Edits to an antibody Fv against ClpS

The target is the bacterial ATP-dependent Clp protease adapter protein ClpS.

Target sequence: MSKDSAKHSAIFHSIAGHAGDDDWDQSHGDEDYDDGLAVEEDKPKLKPPRQYKVMVMNDDYTPMEFVVQVLMTFFAMDNAKATRVMMSVHTKGRGICGTFSHEIAETKVDQVNEFSRINQHPLMCTMEEA

Starting Fv, with the heavy and light chains each numbered sequentially: VH: QVQLVQSGAEVKKPGASVKVSCKASGYTFTSHFIHWVRQAPGQGLEWMGYINPLFGIIKYAQNFQDRVTMTRDTSISTAYMELSRLRSDDTAVYYCARFYGDRNGAKFDYWGQGTTVTVSS VL: DIVMSQSPSSLSASVGDRVTITCKSSQSIYDSDIDQNILAWYQQKPGKSPKLLIYWASNLESGVPDRFSGSGSGTDFTLTISSLQPEDFATYYCQQLYDGYTFGQGTKLEIK

Folding the sequences together gives this model.
Amino acid sequence: MSKDSAKHSAIFHSIAGHAGDDDWDQSHGDEDYDDGLAVEEDKPKLKPPRQYKVMVMNDDYTPMEFVVQVLMTFFAMDNAKATRVMMSVHTKGRGICGTFSHEIAETKVDQVNEFSRINQHPLMCTMEEA
Amino acid sequence: QVQLVQSGAEVKKPGASVKVSCKASGYTFTSHFIHWVRQAPGQGLEWMGYINPLFGIIKYAQNFQDRVTMTRDTSISTAYMELSRLRSDDTAVYYCARFYGDRNGAKFDYWGQGTTVTVSS
Amino acid sequence: DIVMSQSPSSLSASVGDRVTITCKSSQSIYDSDIDQNILAWYQQKPGKSPKLLIYWASNLESGVPDRFSGSGSGTDFTLTISSLQPEDFATYYCQQLYDGYTFGQGTKLEIK
Repeated sequence: MSKDSAKHSAIFHSIAGHAGDDDWDQSHGDEDYDDGLAVEEDKPKLKPPRQYKVMVMNDDYTPMEFVVQVLMTFFAMDNAKATRVMMSVHTKGRGICGTFSHEIAETKVDQVNEFSRINQHPLMCTMEEA
Repeated sequence: QVQLVQSGAEVKKPGASVKVSCKASGYTFTSHFIHWVRQAPGQGLEWMGYINPLFGIIKYAQNFQDRVTMTRDTSISTAYMELSRLRSDDTAVYYCARFYGDRNGAKFDYWGQGTTVTVSS
Repeated sequence: DIVMSQSPSSLSASVGDRVTITCKSSQSIYDSDIDQNILAWYQQKPGKSPKLLIYWASNLESGVPDRFSGSGSGTDFTLTISSLQPEDFATYYCQQLYDGYTFGQGTKLEIK
């Protein structure tokens, strides 16, 4: 059975048609069915979709301002919040950037790591199941 | 020896615009956000917005959103605040301030000397 | 927006007095991830820009005399001057930097 990854309801805001288009399944018997996007249909109790925490990891070389910029750019944080998350990276070894579905979390991790590489910083972004 | 030096006083008529500069020295300009704060005569401090000099990311206070523009020129370590469609109640001293956020707190640790803008008919 | 309310609005005191200024936020400004209250105190003398005194509610900025101290948590904060000096005649502002960058309305301290 398809999982409710037809988070086509929680679909990333820039949903481009069906990038993940082949993930849905048309085995439903509903004639007006629009490909599993109404993932919150009233079905027998289903587990919520798995969620993943995305984090940035502490290192001794990445400038504070770059970490703050990453948090603001990729996770929509304001400067004040981003600064406190950056401080948490320093004090706790990692900073929680947000919680997302698997596909969105992977995209965020890839974007941050590529952005860090292009800007020649060792900042690592990772994810783990929440 | 961090220093923020602002442009000189301005006298403007209602409906005009003013652009205030803030030149930073004594630190890496792109390493800290620049905030803008104003103070009307006899009044308190009012936050206007900020710019990240490294990437140019901005945020404006809601009541200035449609009239303020914040920019920077990293080649001369200078931030700018432009306020358009001036009204008499925009008469104030305008400050730039450096935001510091690290193990030693979240704070505006250095301020420019202020730029007096007078708006009168 | 988080509203910051200072009390009193103005105050007269003599050199040597202990002075207390309060600041109240409309909601908690405590961040549990860093275990800090995101509050700063500034001093402003007439015709001058503000000068930072205290950050994170209770941490004294370098170069600030130790007669200044900050305390409080959550929504209620206090700036204390333990023995008032002539150069402490100024207006004092609190600022939250938790969600936005809102200042209190200021407390004007006058020398009797």

All structures and binding outcomes here come from computer prediction, not from measurement.

1. Is light D31Q bad news for predicted binding? Yes, modelled binding suffers, and the starting design stays. Light Asp31, in CDR-L1, forms a salt bridge with target Arg84. Glutamine still lies against that arginine and hydrogen-bonds to its backbone and to target Ser88, but it has no charge to pair. Nearby, light Asp33 loses its salt bridge with target Lys92, and light Ile38 loses contact with target Arg84. The new hydrogen bonds apparently do not repay these losses.

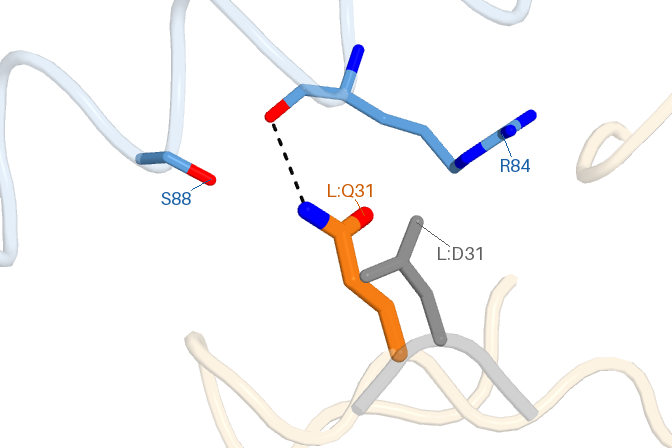
Light D31Q beside target Arg84 and Ser88, with the old side chain gray, the new one orange and target residues blue. Throughout, dashed lines are the polar contacts of just the one model drawn; the discussion ignores those that don't recur across predictions.

2. If the heavy H35T variant were built, would it be expected to outbind the best design so far? Probably not; it is predicted to fall far short, and the edit is dropped. Heavy His35, in CDR-H1, hydrogen-bonds to target Asn79. With threonine, the model cannot place the antibody reliably. The shorter side chain plausibly fails to reach the asparagine.

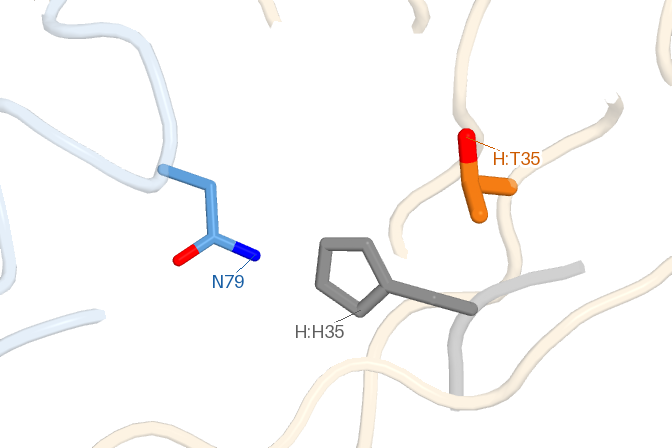
Heavy H35T beside target Asn79.

3. Would heavy F33H compromise the antibody's modelled hold on ClpS? Unlikely; the predicted hold stays about the same, so phenylalanine remains. Heavy Phe33, in CDR-H1, rests against target Val68, Met72 and Asn79. Histidine gives up the valine, keeps the other contacts and adds a hydrogen bond to the asparagine. The smaller, more polar ring seems to make an even trade.

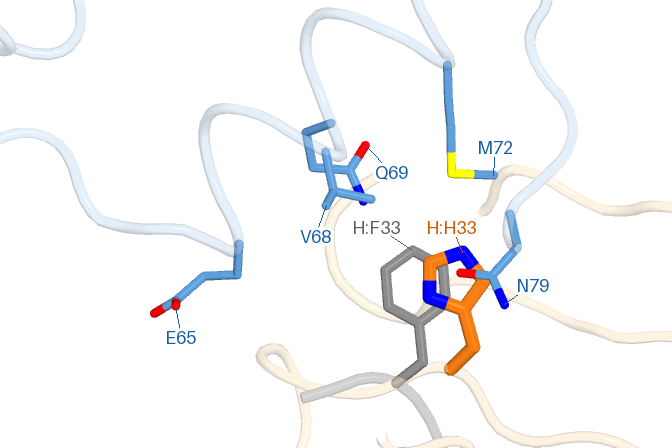
Heavy F33H among target Glu65, Val68, Gln69, Met72 and Asn79.

4. Does light Y101K spell trouble for predicted binding? Yes, computed binding suffers badly, and the edit is set aside. Light Tyr101, in CDR-L3, sits against target Ala80 and hydrogen-bonds to its backbone and to target Asp78 and Asn79. Lysine might look like a partner for the aspartate, yet no dependable complex emerges. A flexible, charged chain is probably a poor substitute for a ring here.

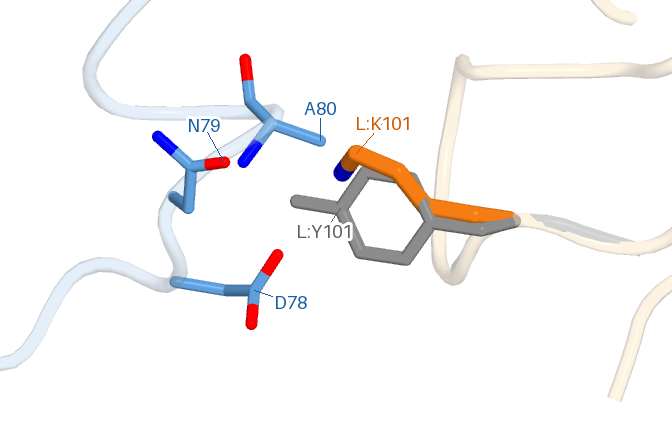
Light Y101K, laid onto the earlier design's pose, with target Asp78, Asn79 and Ala80.

5. Would a heavy F33K variant be predicted to beat the best design so far? No, it falls far behind in the model and is not kept. The contacts of heavy Phe33 with target Val68, Met72 and Asn79 give way to an arrangement too uncertain to interpret. Since histidine is tolerated in step 3, some polarity seems acceptable. The likelier problem is losing the ring while bringing a charge up to valine and methionine.

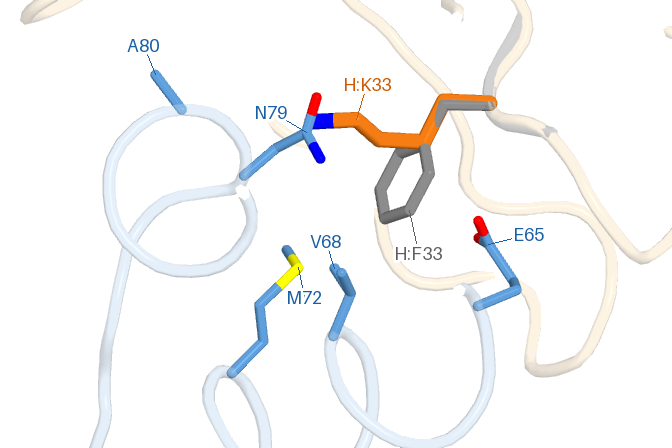
Heavy F33K, laid onto the earlier design's pose, with target residues including Val68, Met72 and Asn79.

6. Is light Y101F likely to loosen the modelled grip? No, the grip is predicted to tighten, and this becomes the best design so far. Removing the hydroxyl ends the hydrogen bonds to target Asp78, Asn79 and Ala80. The antibody shifts, light Phe101 settles against target Asn79 and Ala80, and heavy Tyr50 loses its hydrogen bond to target Asp78. Together with step 4, this suggests that the ring is what matters. A buried hydroxyl must shed water, and its hydrogen bonds may not cover that cost.

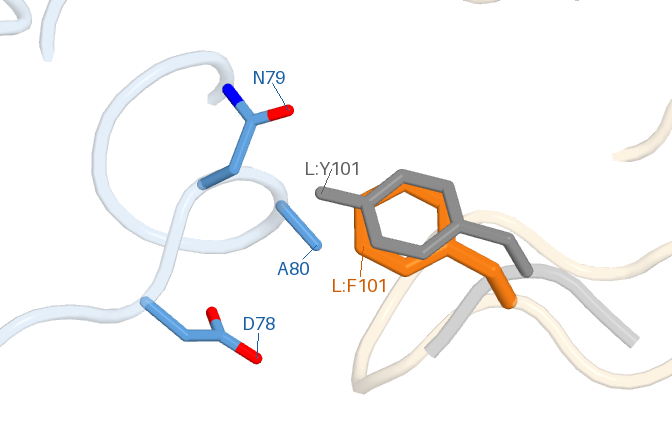
Light Y101F beside target Asp78, Asn79 and Ala80.

7. Is heavy L54N bad news for computed binding? No, good news: predicted binding rises, and the edit is carried forward with light Y101F. Neither leucine nor asparagine at this CDR-H2 position touches the target consistently. Elsewhere in the loop, heavy Ile57 gains contact with target Met72, while heavy Asn52 loses a hydrogen bond to target Gln69. The loop may settle differently, but the contacts do not clearly explain the gain.

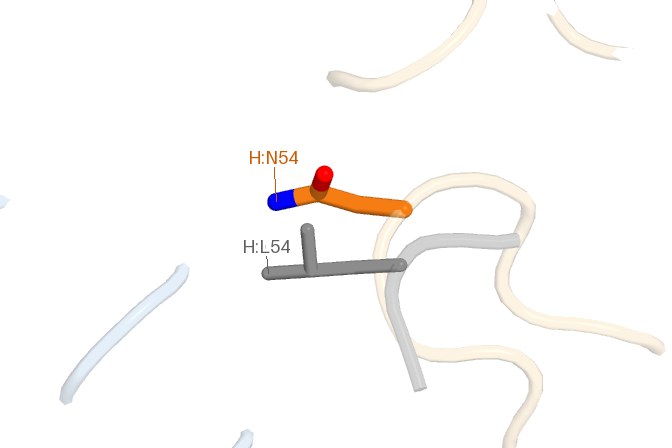
Heavy L54N, with no target residue close enough to be drawn.

8. Assuming heavy F33S were made, should we expect it to bind better than the best design so far? Probably not; it is predicted to fall short, so phenylalanine stays. Serine hydrogen-bonds to target Asn79 but gives up the ring's packing against target Val68, Met72 and Asn79. Heavy Asp102 also leaves target Met64, although heavy Asn54 now reaches target Gln69. Histidine bonds to the same asparagine and holds even, which points to the missing ring as the cost.

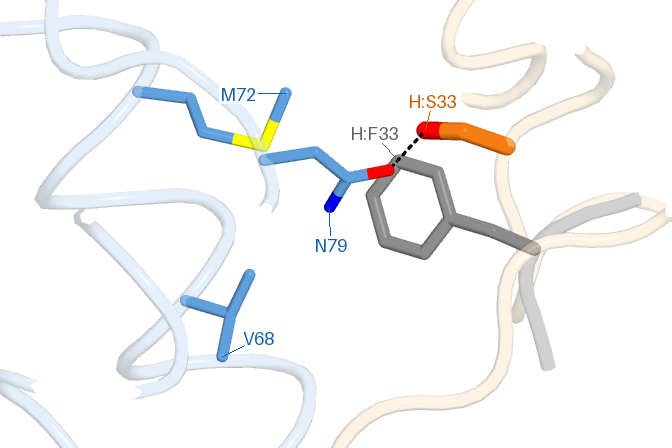
Heavy F33S beside target Val68, Met72 and Asn79.

9. Would light F101Y weaken the predicted hold? Yes, the modelled hold weakens, and light Phe101 is retained. The restored tyrosine hydrogen-bonds to target Asp78 and the backbone of target Ala80, and heavy Tyr50 regains its bond to the aspartate. However, heavy His35 loses its bond to target Asn79, and heavy Phe33 parts from target Val68. This agrees with step 6, and suggests that accommodating the hydroxyl disturbs useful contacts nearby.

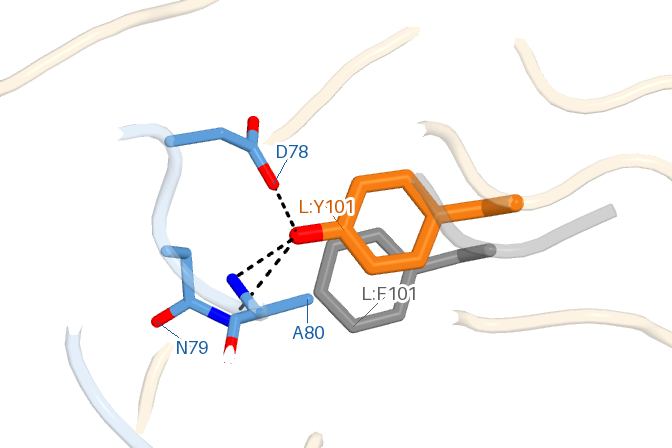
Light F101Y beside target Asp78, Asn79 and Ala80.

10. Does heavy K59Q hurt binding in the model? Yes, predicted binding drops sharply, and the edit is discarded. Heavy Lys59, in CDR-H2, lies along target Asp78 and forms a salt bridge with it. Glutamine, shorter and neutral, only grazes this loop residue. A new salt bridge between light Asp33 and target Lys92 does not compensate, so the original charge pair appears especially valuable.

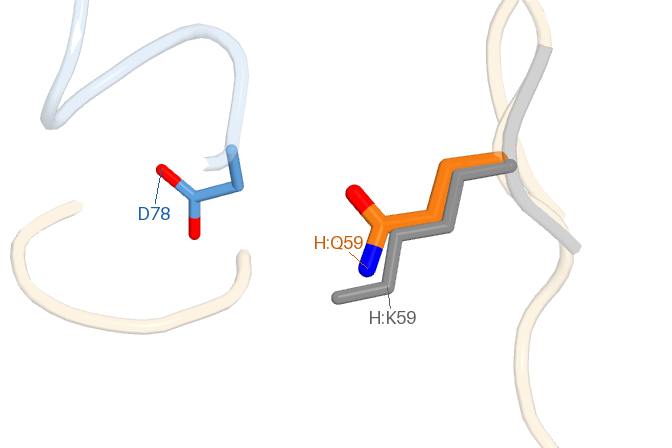
Heavy K59Q near target Asp78, with the old binder laid onto the new pose.

11. If built, would heavy D102Y be expected to overtake the best design so far? Probably not; its computed binding is far weaker, and aspartate stays. Heavy Asp102, in CDR-H3, touches target Met64. Tyrosine keeps that contact and also reaches target Met86. Aromatic rings often pair well with methionine, so the contacts leave this large loss unexplained.

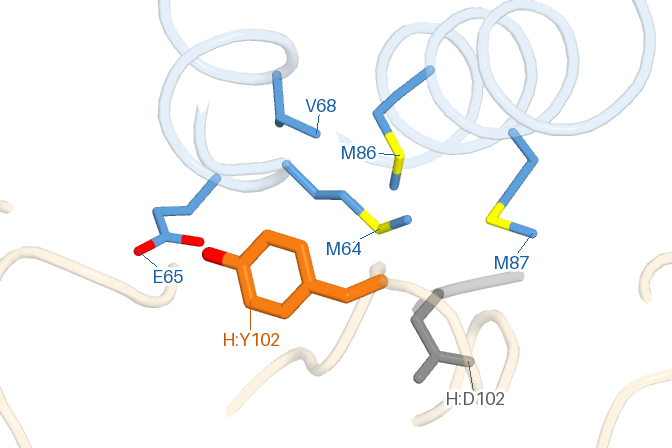
Heavy D102Y among target Met64, Glu65, Val68, Met86 and Met87.

12. Is light L97R likely to compromise the computed hold? Yes, the hold is predicted to weaken, and the edit is left out. Light Leu97, in CDR-L3, only brushes target Ala80. Arginine meets target Glu103 through packing, a salt bridge and a hydrogen bond between backbones, but with the antibody in a different pose. These contacts therefore belong to another arrangement, apparently a less favorable one.

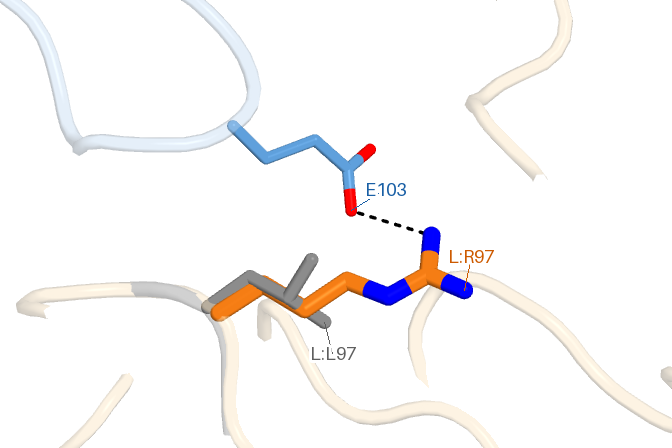
Light L97R near target Glu103, with the old binder laid onto the new pose.

13. Is light D31Y bad news for modelled binding? No, the news is neutral: predicted binding is about the same, and aspartate is kept. Tyrosine gives up the salt bridge with target Arg84, but still lies against it and adds a hydrogen bond to target Ser88. The charge thus seems replaceable. A broad ring against arginine may compensate better than glutamine does in step 1, though the two edits are made on different designs.

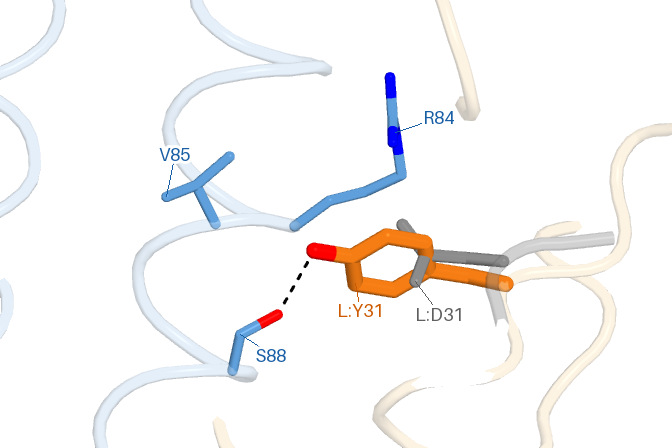
Light D31Y beside target Arg84, Val85 and Ser88.

14. Would a heavy A106M variant be expected to outbind the best design so far? Most likely, yes; predicted binding improves, and the edit is kept. Heavy Ala106, in CDR-H3, scarcely reaches target Met87. Methionine stretches across target Ala80, Thr83, Arg84 and Met87, along one face of a helix. Its long, flexible, nonpolar side chain probably fills space that alanine leaves empty.

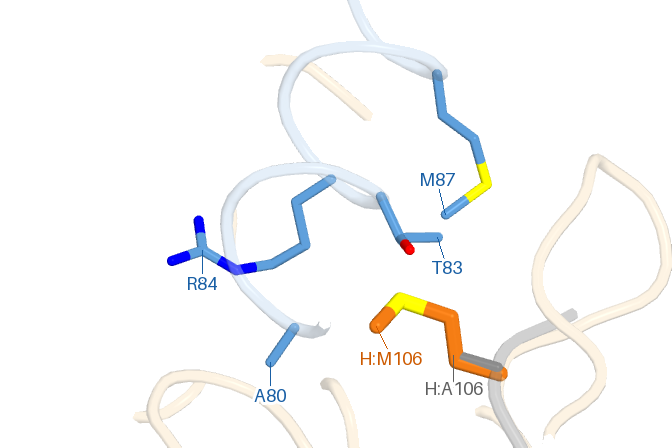
Heavy A106M with target Ala80, Thr83, Arg84 and Met87, the old binder laid onto the new pose.

The best design overall carries light Y101F, heavy L54N and heavy A106M. It is predicted to bind far better than the starting design, and its interface is modelled with confidence.

Final sequence: VH: QVQLVQSGAEVKKPGASVKVSCKASGYTFTSHFIHWVRQAPGQGLEWMGYINPNFGIIKYAQNFQDRVTMTRDTSISTAYMELSRLRSDDTAVYYCARFYGDRNGMKFDYWGQGTTVTVSS VL: DIVMSQSPSSLSASVGDRVTITCKSSQSIYDSDIDQNILAWYQQKPGKSPKLLIYWASNLESGVPDRFSGSGSGTDFTLTISSLQPEDFATYYCQQLYDGFTFGQGTKLEIK

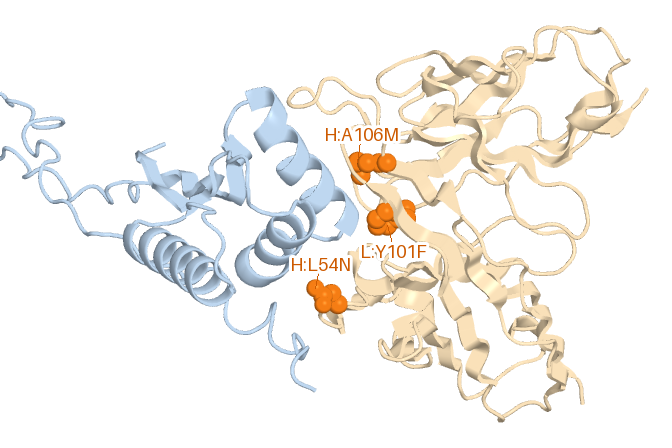
The whole final complex, with the target pale blue, the binder pale orange and side chains that differ from the start as orange spheres.

The predictions favor a binder that surrounds target Asp78, Asn79 and Ala80. That means a positive charge at heavy 59 for the aspartate, histidine at heavy 35 to hydrogen-bond to the asparagine, and phenylalanine in preference to tyrosine at light 101. Heavy 33 does best with a ring, phenylalanine or histidine, against target Met72 and Asn79.

Along the helix bearing target Arg84 and Met87, the predictions favor a long nonpolar side chain such as methionine at heavy 106, and either aspartate or tyrosine at light 31. Asparagine is preferred to leucine at heavy 54, and aspartate to tyrosine at heavy 102, for reasons the contacts do not reveal.

The modelled outcomes argue against lysine at heavy 33 or light 101, serine at heavy 33, threonine at heavy 35, glutamine at heavy 59 or light 31, and arginine at light 97. Added hydrogen bonds or contacts alone are a poor guide to predicted binding, especially when they come at the expense of existing packing or charge pairs.